# Substitutions in a nanobody against a Bongovirus helix-turn-helix protein

An arginine in a charged loop, able both to pair with acids and to pack along its long side chain, was the most distinctive residue of this site on the Bongovirus helix-turn-helix DNA binding domain protein. All structures and binding effects described here were computed, and none was measured.

Target: MAYRIDREGPTPDRNEVGNWIQTLPTALRNLARIARMYTDGGWLVEWHESDRAFTATLAHGHVKVTYRLVTQD

Starting nanobody: EVQLVESGGRLVRTGGSLRLSCAASGSISSIDLMGWFRQAPGKEREVVALIFTGNGKTWHADFVKGRFTISRDNAKNTVYLQMNSLKPEDTAVYYCAAFSFDPPTFYWGQGTQVTVSS

This is the structural model for those sequences.
């Protein structure tokens, strides 16, 4: 089973599909690393743990990006 | 790497106007979002205005109430903040910021001081 981290940008042209990752622990560590980069950059990060996702926002949510872990069927 | 250089900050009277400039250089094709933040002594940095480099869409904080306008020169990779009807509460160091989503990277200028006197 493989895992991937996708980004939903503030607009569709800023969306990105990640590379496949072989193990869940590695994918989760990578997701957490990305969230820390946003936190260190001054964004408000909120975790949605049941979805294995986080959102990062600026301007009281006016600018929003979402990262989500996706599993290959 | 992106470098940001702000200019235009100075002392002005209440009710006055200033235009801040921020020139971006380096790997600028990757920049997705630019904006202005400010920080007054003893306060947290706060976002003032943002502009998306791809479509030119802008956002302004409520506390500037249409007094400030962010804009971008399409040819020069320069972002401006036109500041009108300045108040003492606008006194702060103003920072230009640029953000790339791939990879997520936030660049900051050195800041320019704006001081509004009574």
């Amino acid at each position: 089973m493989a895992y991937r981290i996708d980004r939903e940008g503030p607009t569709p042209d800023r969306n990105e599909v990640g590379n496949w990752i072989q193990t869940l622990p590695t994918a989760l560590r990578n997701l957490a690393r990305i969230a820390r980069m946003y936190t260190d950059g001054g964004w408000l990060v909120e975790w949605h743990e049941s979805d294995r996702a986080f959102t990062a926002t600026l301007a009281h949510g006016h600018v929003k990006v979402t990262y989500r872990l996706v599993t290959q069927d | 790497e992106v470098q940001l250089v702000e200019s235009g900050g100075r002392l002005v009277r209440t009710g006055g106007s200033l235009r801040l400039s921020c020139a971006a250089s380096g790997s600028i094709s990757s920049i997705d979002l630019m904006g202005w933040f400010r920080q007054a002594p003893g306060k947290e940095r706060e976002v003032v205005a943002l502009i998306f480099t791809g479509n030119g869409k802008t956002w302004h904080a409520d506390f500037v109430k249409g007094r400030f306008t962010i804009s971008r020169d399409n040819a020069k990779n320069t972002v401006y903040l036109q500041m009108n009807s300045l108040k003492p509460e606008d006194t702060a160091v103003y920072y230009c910021a640029a953000f790339s989503f791939d990879p997520p990277t936030f660049y900051w200028g050195q800041g320019t001081q704006v001081t509004v006197s009574s």

Numbering ran sequentially along each chain, without an antibody scheme. That arginine, target Arg14, began in a salt bridge with binder Asp32 in CDR1. In CDR2, Phe52 lay against target Pro10 and Val63, and Trp59 against target Ala59 and His62. CDR3 covered target Arg7, Pro10 and a largely hydrophobic patch of Met37, Tyr38, Gly41 and Trp43. Each step altered the working design, the best nanobody up to that point.

Step 1. With p.Gly54Asn in CDR2 and p.Phe106Glu in CDR3, predicted binding was weaker. No reliable pose emerged. Binder Gly54 had lacked a steady contact, whereas Phe106 had rested on target Gly41 and Trp43. A charge plausibly suited that nonpolar surface poorly, although the two effects could not be separated.

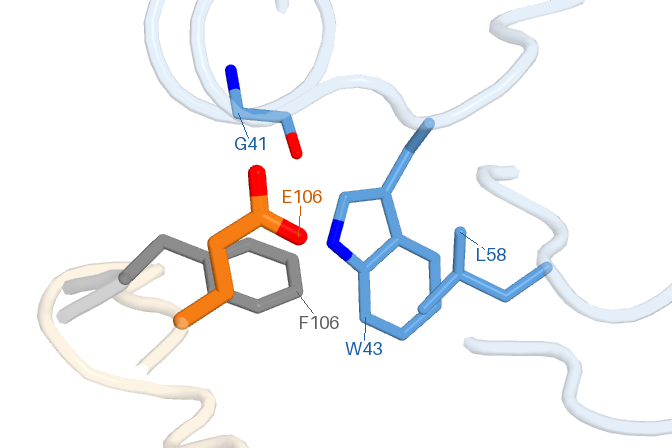
The p.Phe106Glu substitution, with the old side chain in gray, the new in orange, and target Gly41, Trp43 and Leu58 in blue. These views use one predicted model apiece and draw its polar contacts as dashes; only those that persist from model to model count as bonds in the text.

Step 2. The pair p.Trp59Tyr in CDR2 and p.Asp102Arg in CDR3 came out ahead in the prediction, and both entered the working design. Binder Tyr59 preserved the packing against target Ala59 and His62. Binder Asp102 had held a negative charge near target Glu16, while Arg102 formed a salt bridge with it. Turning repulsion into attraction was the likeliest explanation, though neither substitution was tested alone.

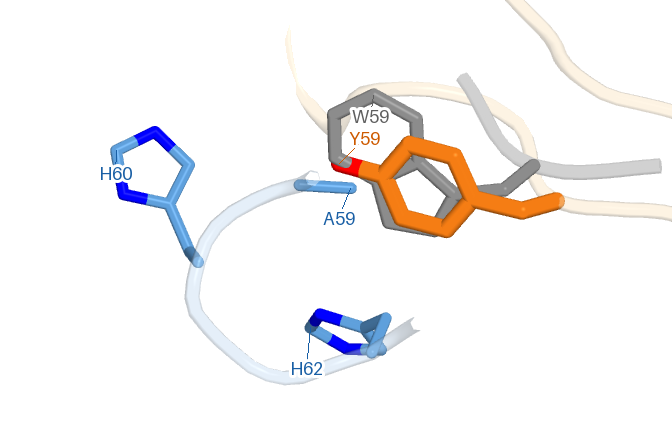
The p.Trp59Tyr substitution beside target Ala59, His60 and His62.

Step 3. Combining p.Asn55Ser in CDR2 with p.Pro103Arg in CDR3 left predicted binding about the same, and neither was kept. Binder position 55 still grazed target Thr11 and Asp13. Binder Arg103 lost the proline's contact with target Met37, and the salt bridge to target Glu16 disappeared. New backbone hydrogen bonds between binder Phe101 and target Arg7 and Tyr67 may have compensated.

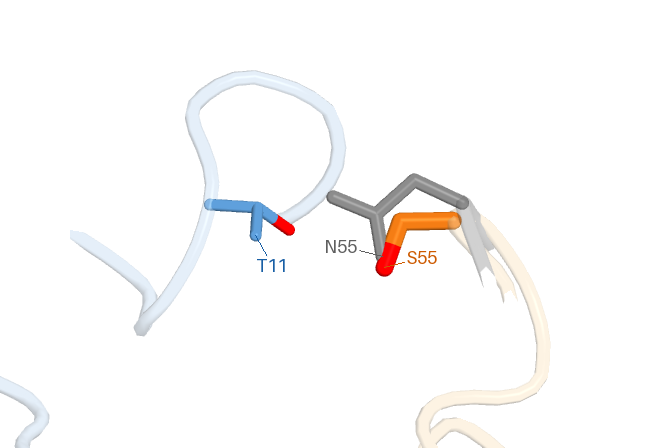
The p.Asn55Ser substitution near target Thr11.

Step 4. The predicted effect of p.Asp32Gln in CDR1 with p.Phe101Thr in CDR3 was strongly negative. Binder Gln32 offered target Arg14 a hydrogen bond in place of a salt bridge. Binder Phe101 had spanned target Arg7, Pro10, Arg14 and Val65, but the short threonine reached only Arg7. Either loss could have been costly.

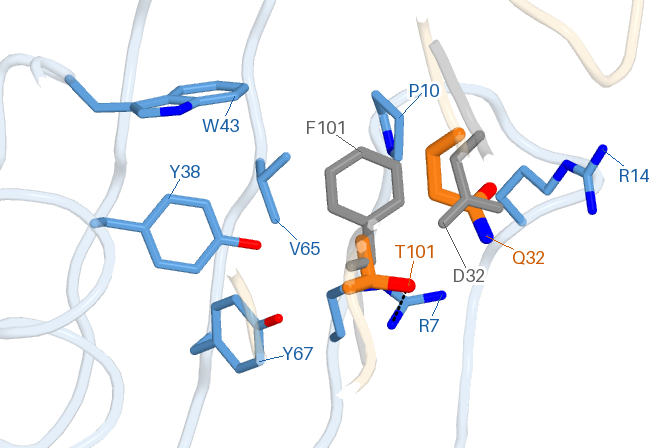
The p.Phe101Thr and p.Asp32Gln substitutions among target residues including Arg7, Pro10, Arg14 and Val65.

Step 5. Two CDR2 substitutions, p.Thr53Glu and p.Asn55Ser, gave stronger predicted binding and were carried forward. Binder Thr53 had hydrogen-bonded to target Arg14, and Glu53 made a backbone hydrogen bond to the same residue, while binder Ser55 stayed peripheral. An extra acid near the arginine may have helped, but no new salt bridge appeared, and the contacts did not clearly explain the gain.

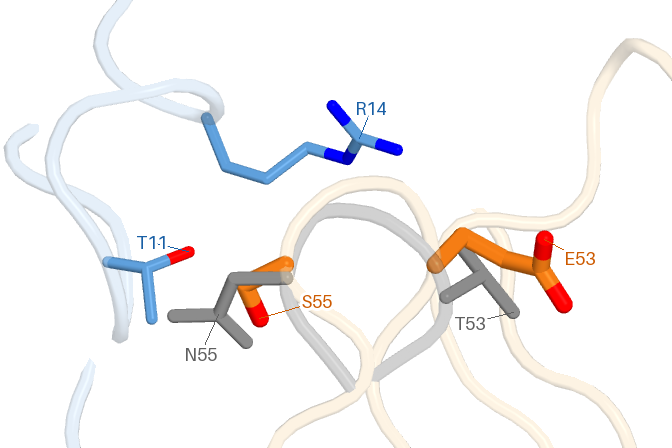
The p.Thr53Glu and p.Asn55Ser substitutions with target Thr11 and Arg14.

Step 6. A variant carrying p.Gly54Ile and p.Arg102Val came out far behind in the prediction. Binder Ile54, like the glycine, only brushed target Asp13 and Arg14. Binder Val102 gave up the salt bridge to target Glu16, and binder Glu53 lost its hydrogen bond. Removing a positive charge near target Arg7 apparently did not make up for these changes.

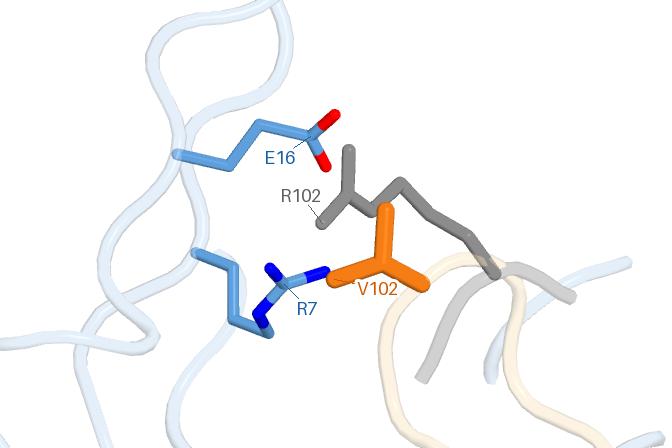
The p.Arg102Val substitution with target Arg7 and Glu16.

Step 7. On its own, p.Gly54His was expected to hurt binding greatly. The histidine settled against target Arg14, but binder Glu53 lost its backbone hydrogen bond to that arginine, and binder Phe101 left target Val65. Glycine permits backbone shapes that other residues resist, so CDR2 may have needed it here.

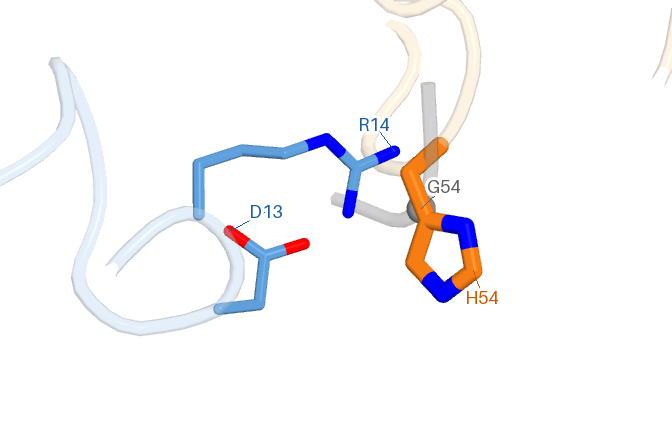
The p.Gly54His substitution beside target Asp13 and Arg14.

Step 8. The CDR2 substitution p.Lys57Leu was roughly neutral in the prediction and was not adopted. Both side chains merely skimmed target Thr11, which suggested that charge mattered little at this edge of the interface.

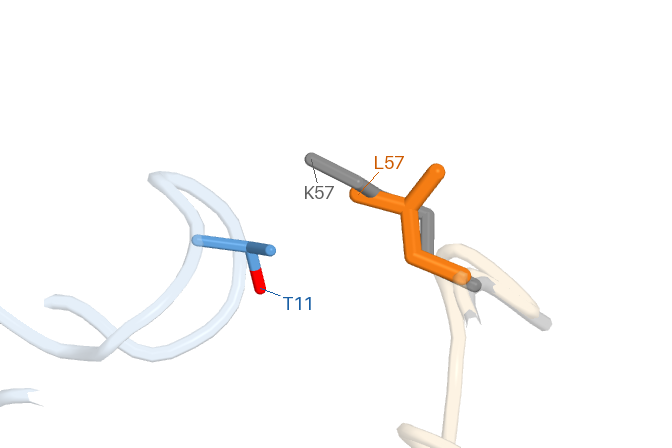
The p.Lys57Leu substitution near target Thr11.

Step 9. After p.Phe99Val and p.Phe101Tyr in CDR3, predicted binding was much weaker. Binder Phe99 had pressed against target Tyr38 and Trp43, whereas valine scarcely reached Tyr38. Binder Tyr101 kept target Arg7 and Arg14 but exchanged Pro10 and Val65 for Glu16. Lost hydrophobic packing probably outweighed a new salt bridge between binder Asp32 and target Arg7.

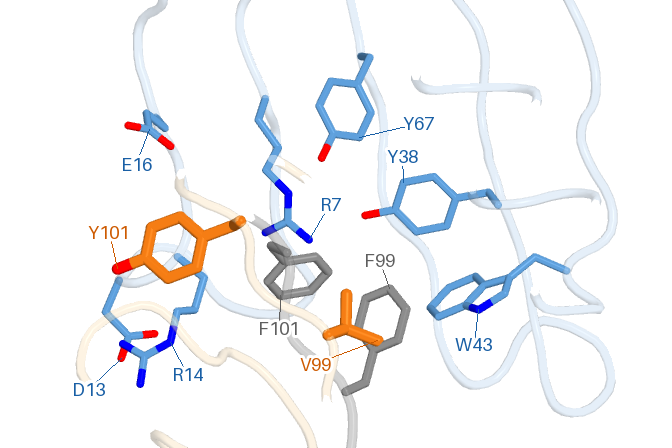
The p.Phe101Tyr and p.Phe99Val substitutions among target residues including Arg7, Arg14, Glu16, Tyr38 and Trp43.

Step 10. Together, p.Asp32Ala and p.Glu53Gln had a negative predicted effect. Binder Ala32 still touched target Arg14 but could not form a salt bridge, and binder Gln53 lacked the glutamate's backbone hydrogen bond. This fitted a preference for acids around the arginine, without showing which acid mattered more.

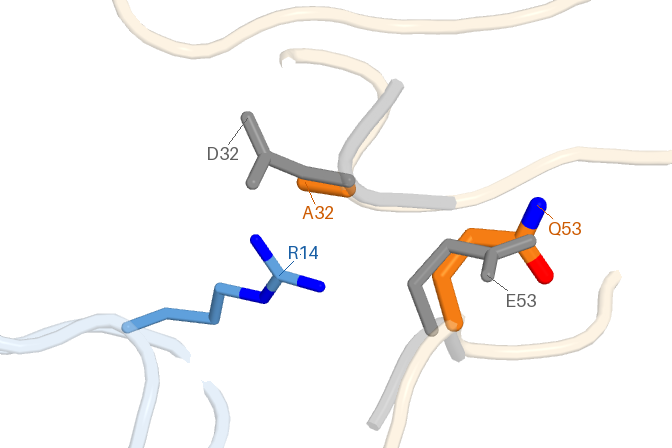
The p.Asp32Ala and p.Glu53Gln substitutions around target Arg14.

Step 11. Pairing p.Asp32Trp with p.Phe99Met put the variant far behind in the prediction. Binder Trp32 spread across target Pro10, Arg14, Trp43, Val63 and Val65 at the cost of the salt bridge, while binder Met99 found no lasting partner. The broader packing seemingly could not replace the lost charge pair and aromatic contacts.

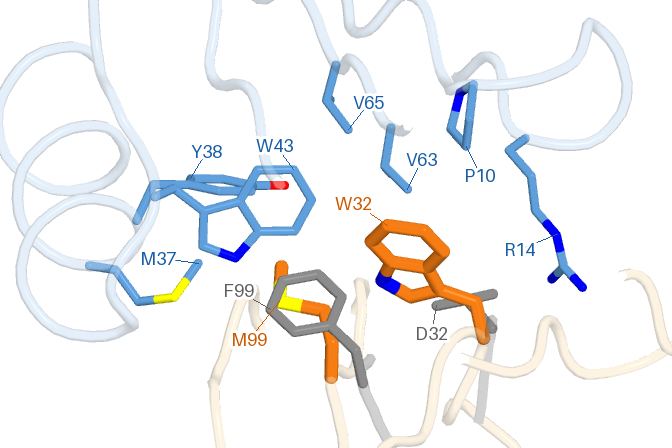
The p.Asp32Trp and p.Phe99Met substitutions among target residues including Pro10, Arg14, Tyr38 and Trp43.

Step 12. The substitutions p.Phe101Trp and p.Phe106Val were expected to hurt binding severely. The nanobody could not be placed with confidence, so its new contacts were unknown. Binder Phe106 had covered target Gly41, Trp43 and Leu58, and shrinking it while enlarging binder Phe101 may have spoiled the fit of CDR3.

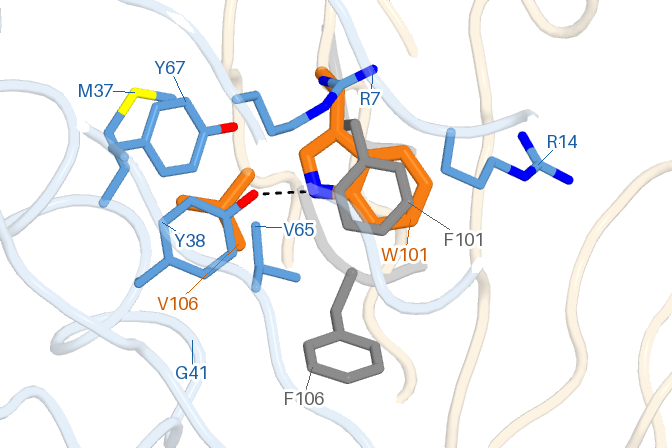
The p.Phe101Trp and p.Phe106Val substitutions with target residues including Arg7, Arg14, Tyr38 and Gly41.

Step 13. With p.Ser55Gly alone, predicted binding was weaker. The serine's faint contacts with target Thr11 and Asp13 vanished, although binder Phe101 gained target Tyr38. These small changes explained little; a second glycine beside binder Gly54 may have made CDR2 too flexible.

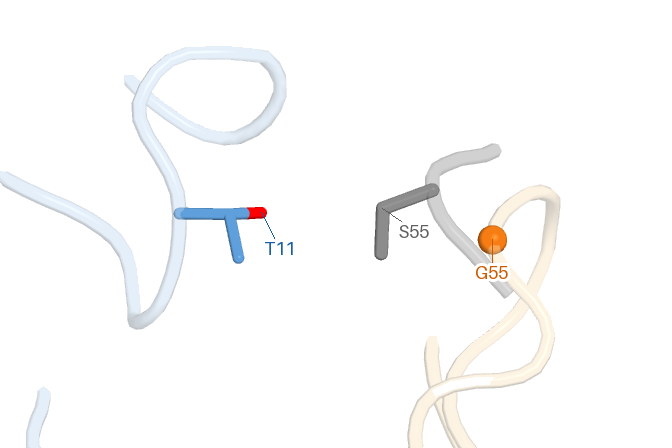
The p.Ser55Gly substitution near target Thr11.

Step 14. For p.Phe52Asp with p.Phe101Trp, the predicted effect was strongly negative. Binder Asp52 traded packing against target Pro10 and Val63 for a salt bridge to Arg14. Binder Trp101 kept the phenylalanine's partners and added target Trp43, but the pose shifted, and binder Glu53 lost its hydrogen bond and Pro103 its packing. Attractive local contacts perhaps came at the expense of the overall fit.

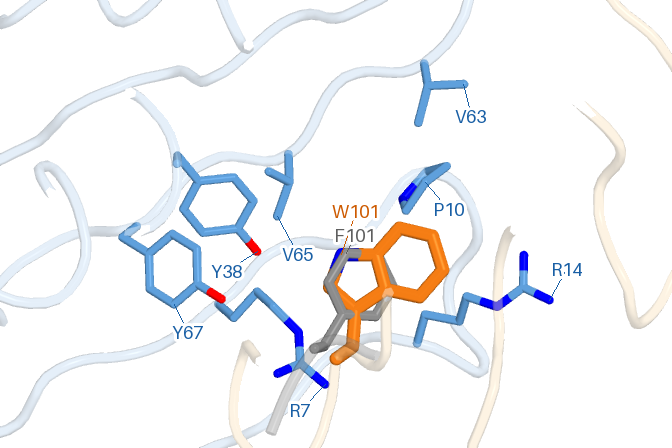
The p.Phe101Trp substitution among target residues including Arg7, Pro10, Arg14 and Val65.

Step 15. The single substitution p.Phe52Leu came out ahead in the prediction and joined the working design. Binder Leu52 kept target Pro10 but released Val63, and binder Phe101 left target Val65. Meanwhile, binder Leu33 reached target Trp43, and binder Leu50 reached target Leu58. A smaller side chain that was still hydrophobic may have let these leucines settle closer.

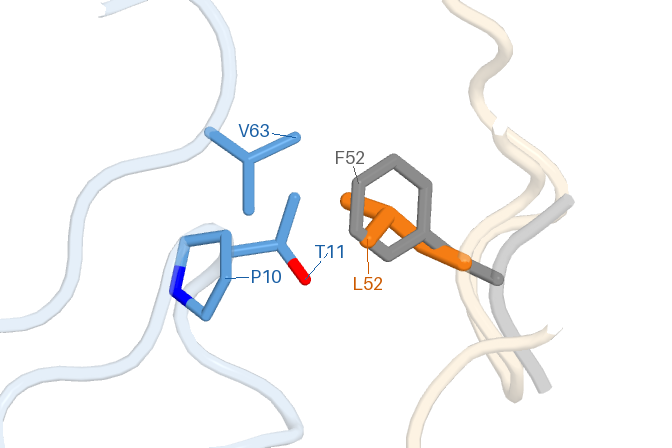
The p.Phe52Leu substitution with target Pro10, Thr11 and Val63.

Step 16. With p.Phe99Trp, predicted binding was essentially unchanged, so the phenylalanine stayed. Both rings lay against target Tyr38 and Trp43, suggesting that either aromatic residue could serve. Elsewhere, binder Phe101 regained target Val65 while binder Pro103 lost target Met37.

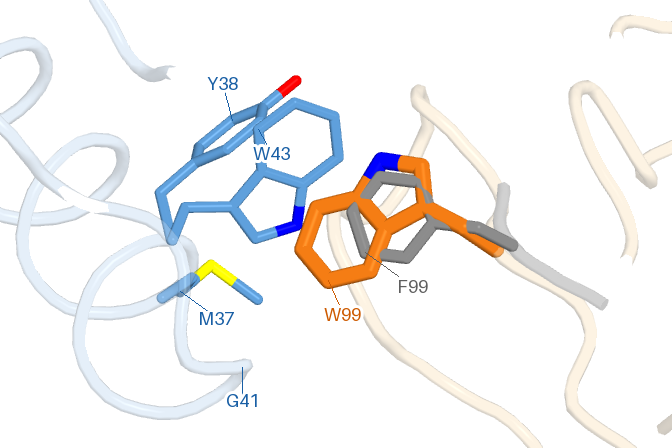
The p.Phe99Trp substitution beside target Met37, Tyr38, Gly41 and Trp43.

The best design overall came from step 15 and carried p.Phe52Leu, p.Thr53Glu, p.Asn55Ser, p.Trp59Tyr and p.Asp102Arg. It came out far ahead of the starting nanobody in the prediction, with a confidently modelled interface.

Final nanobody: EVQLVESGGRLVRTGGSLRLSCAASGSISSIDLMGWFRQAPGKEREVVALILEGSGKTYHADFVKGRFTISRDNAKNTVYLQMNSLKPEDTAVYYCAAFSFRPPTFYWGQGTQVTVSS

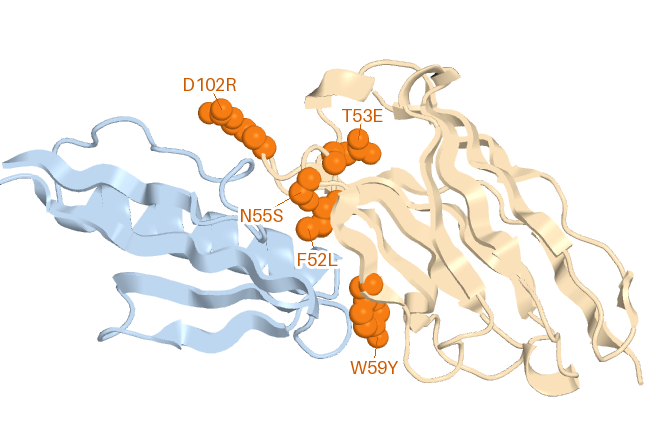
The whole final complex, with the target in pale blue, the binder in pale orange and the side chains that differed from the start as orange spheres.

Around the target's charged loop, the predictions favored complementary charges: binder Asp32 and Glu53 near target Arg14, and binder Arg102 opposite target Glu16. On the nonpolar surface, they favored an aromatic residue at binder position 99 against target Tyr38 and Trp43, and binder Phe106 against target Gly41 and Trp43. Binder Phe101 lay across target Arg7, Pro10 and Arg14, and every variant replacing it fell far behind. Most of this evidence came from paired substitutions, so individual contributions remained uncertain. Binder Pro103 and Pro104 on the target helix, and binder Tyr59 on target Ala59 and His62, supplied further packing.

Single substitutions gave the clearest advice for the binder: the predictions favored leucine over phenylalanine at 52, glycine over histidine at 54, and serine over glycine at 55. They disfavored variants that neutralized binder position 32 or 102, removed the rings at 99 or 106, put an acid at 52 or added a side chain at 54, even when new contacts appeared in return.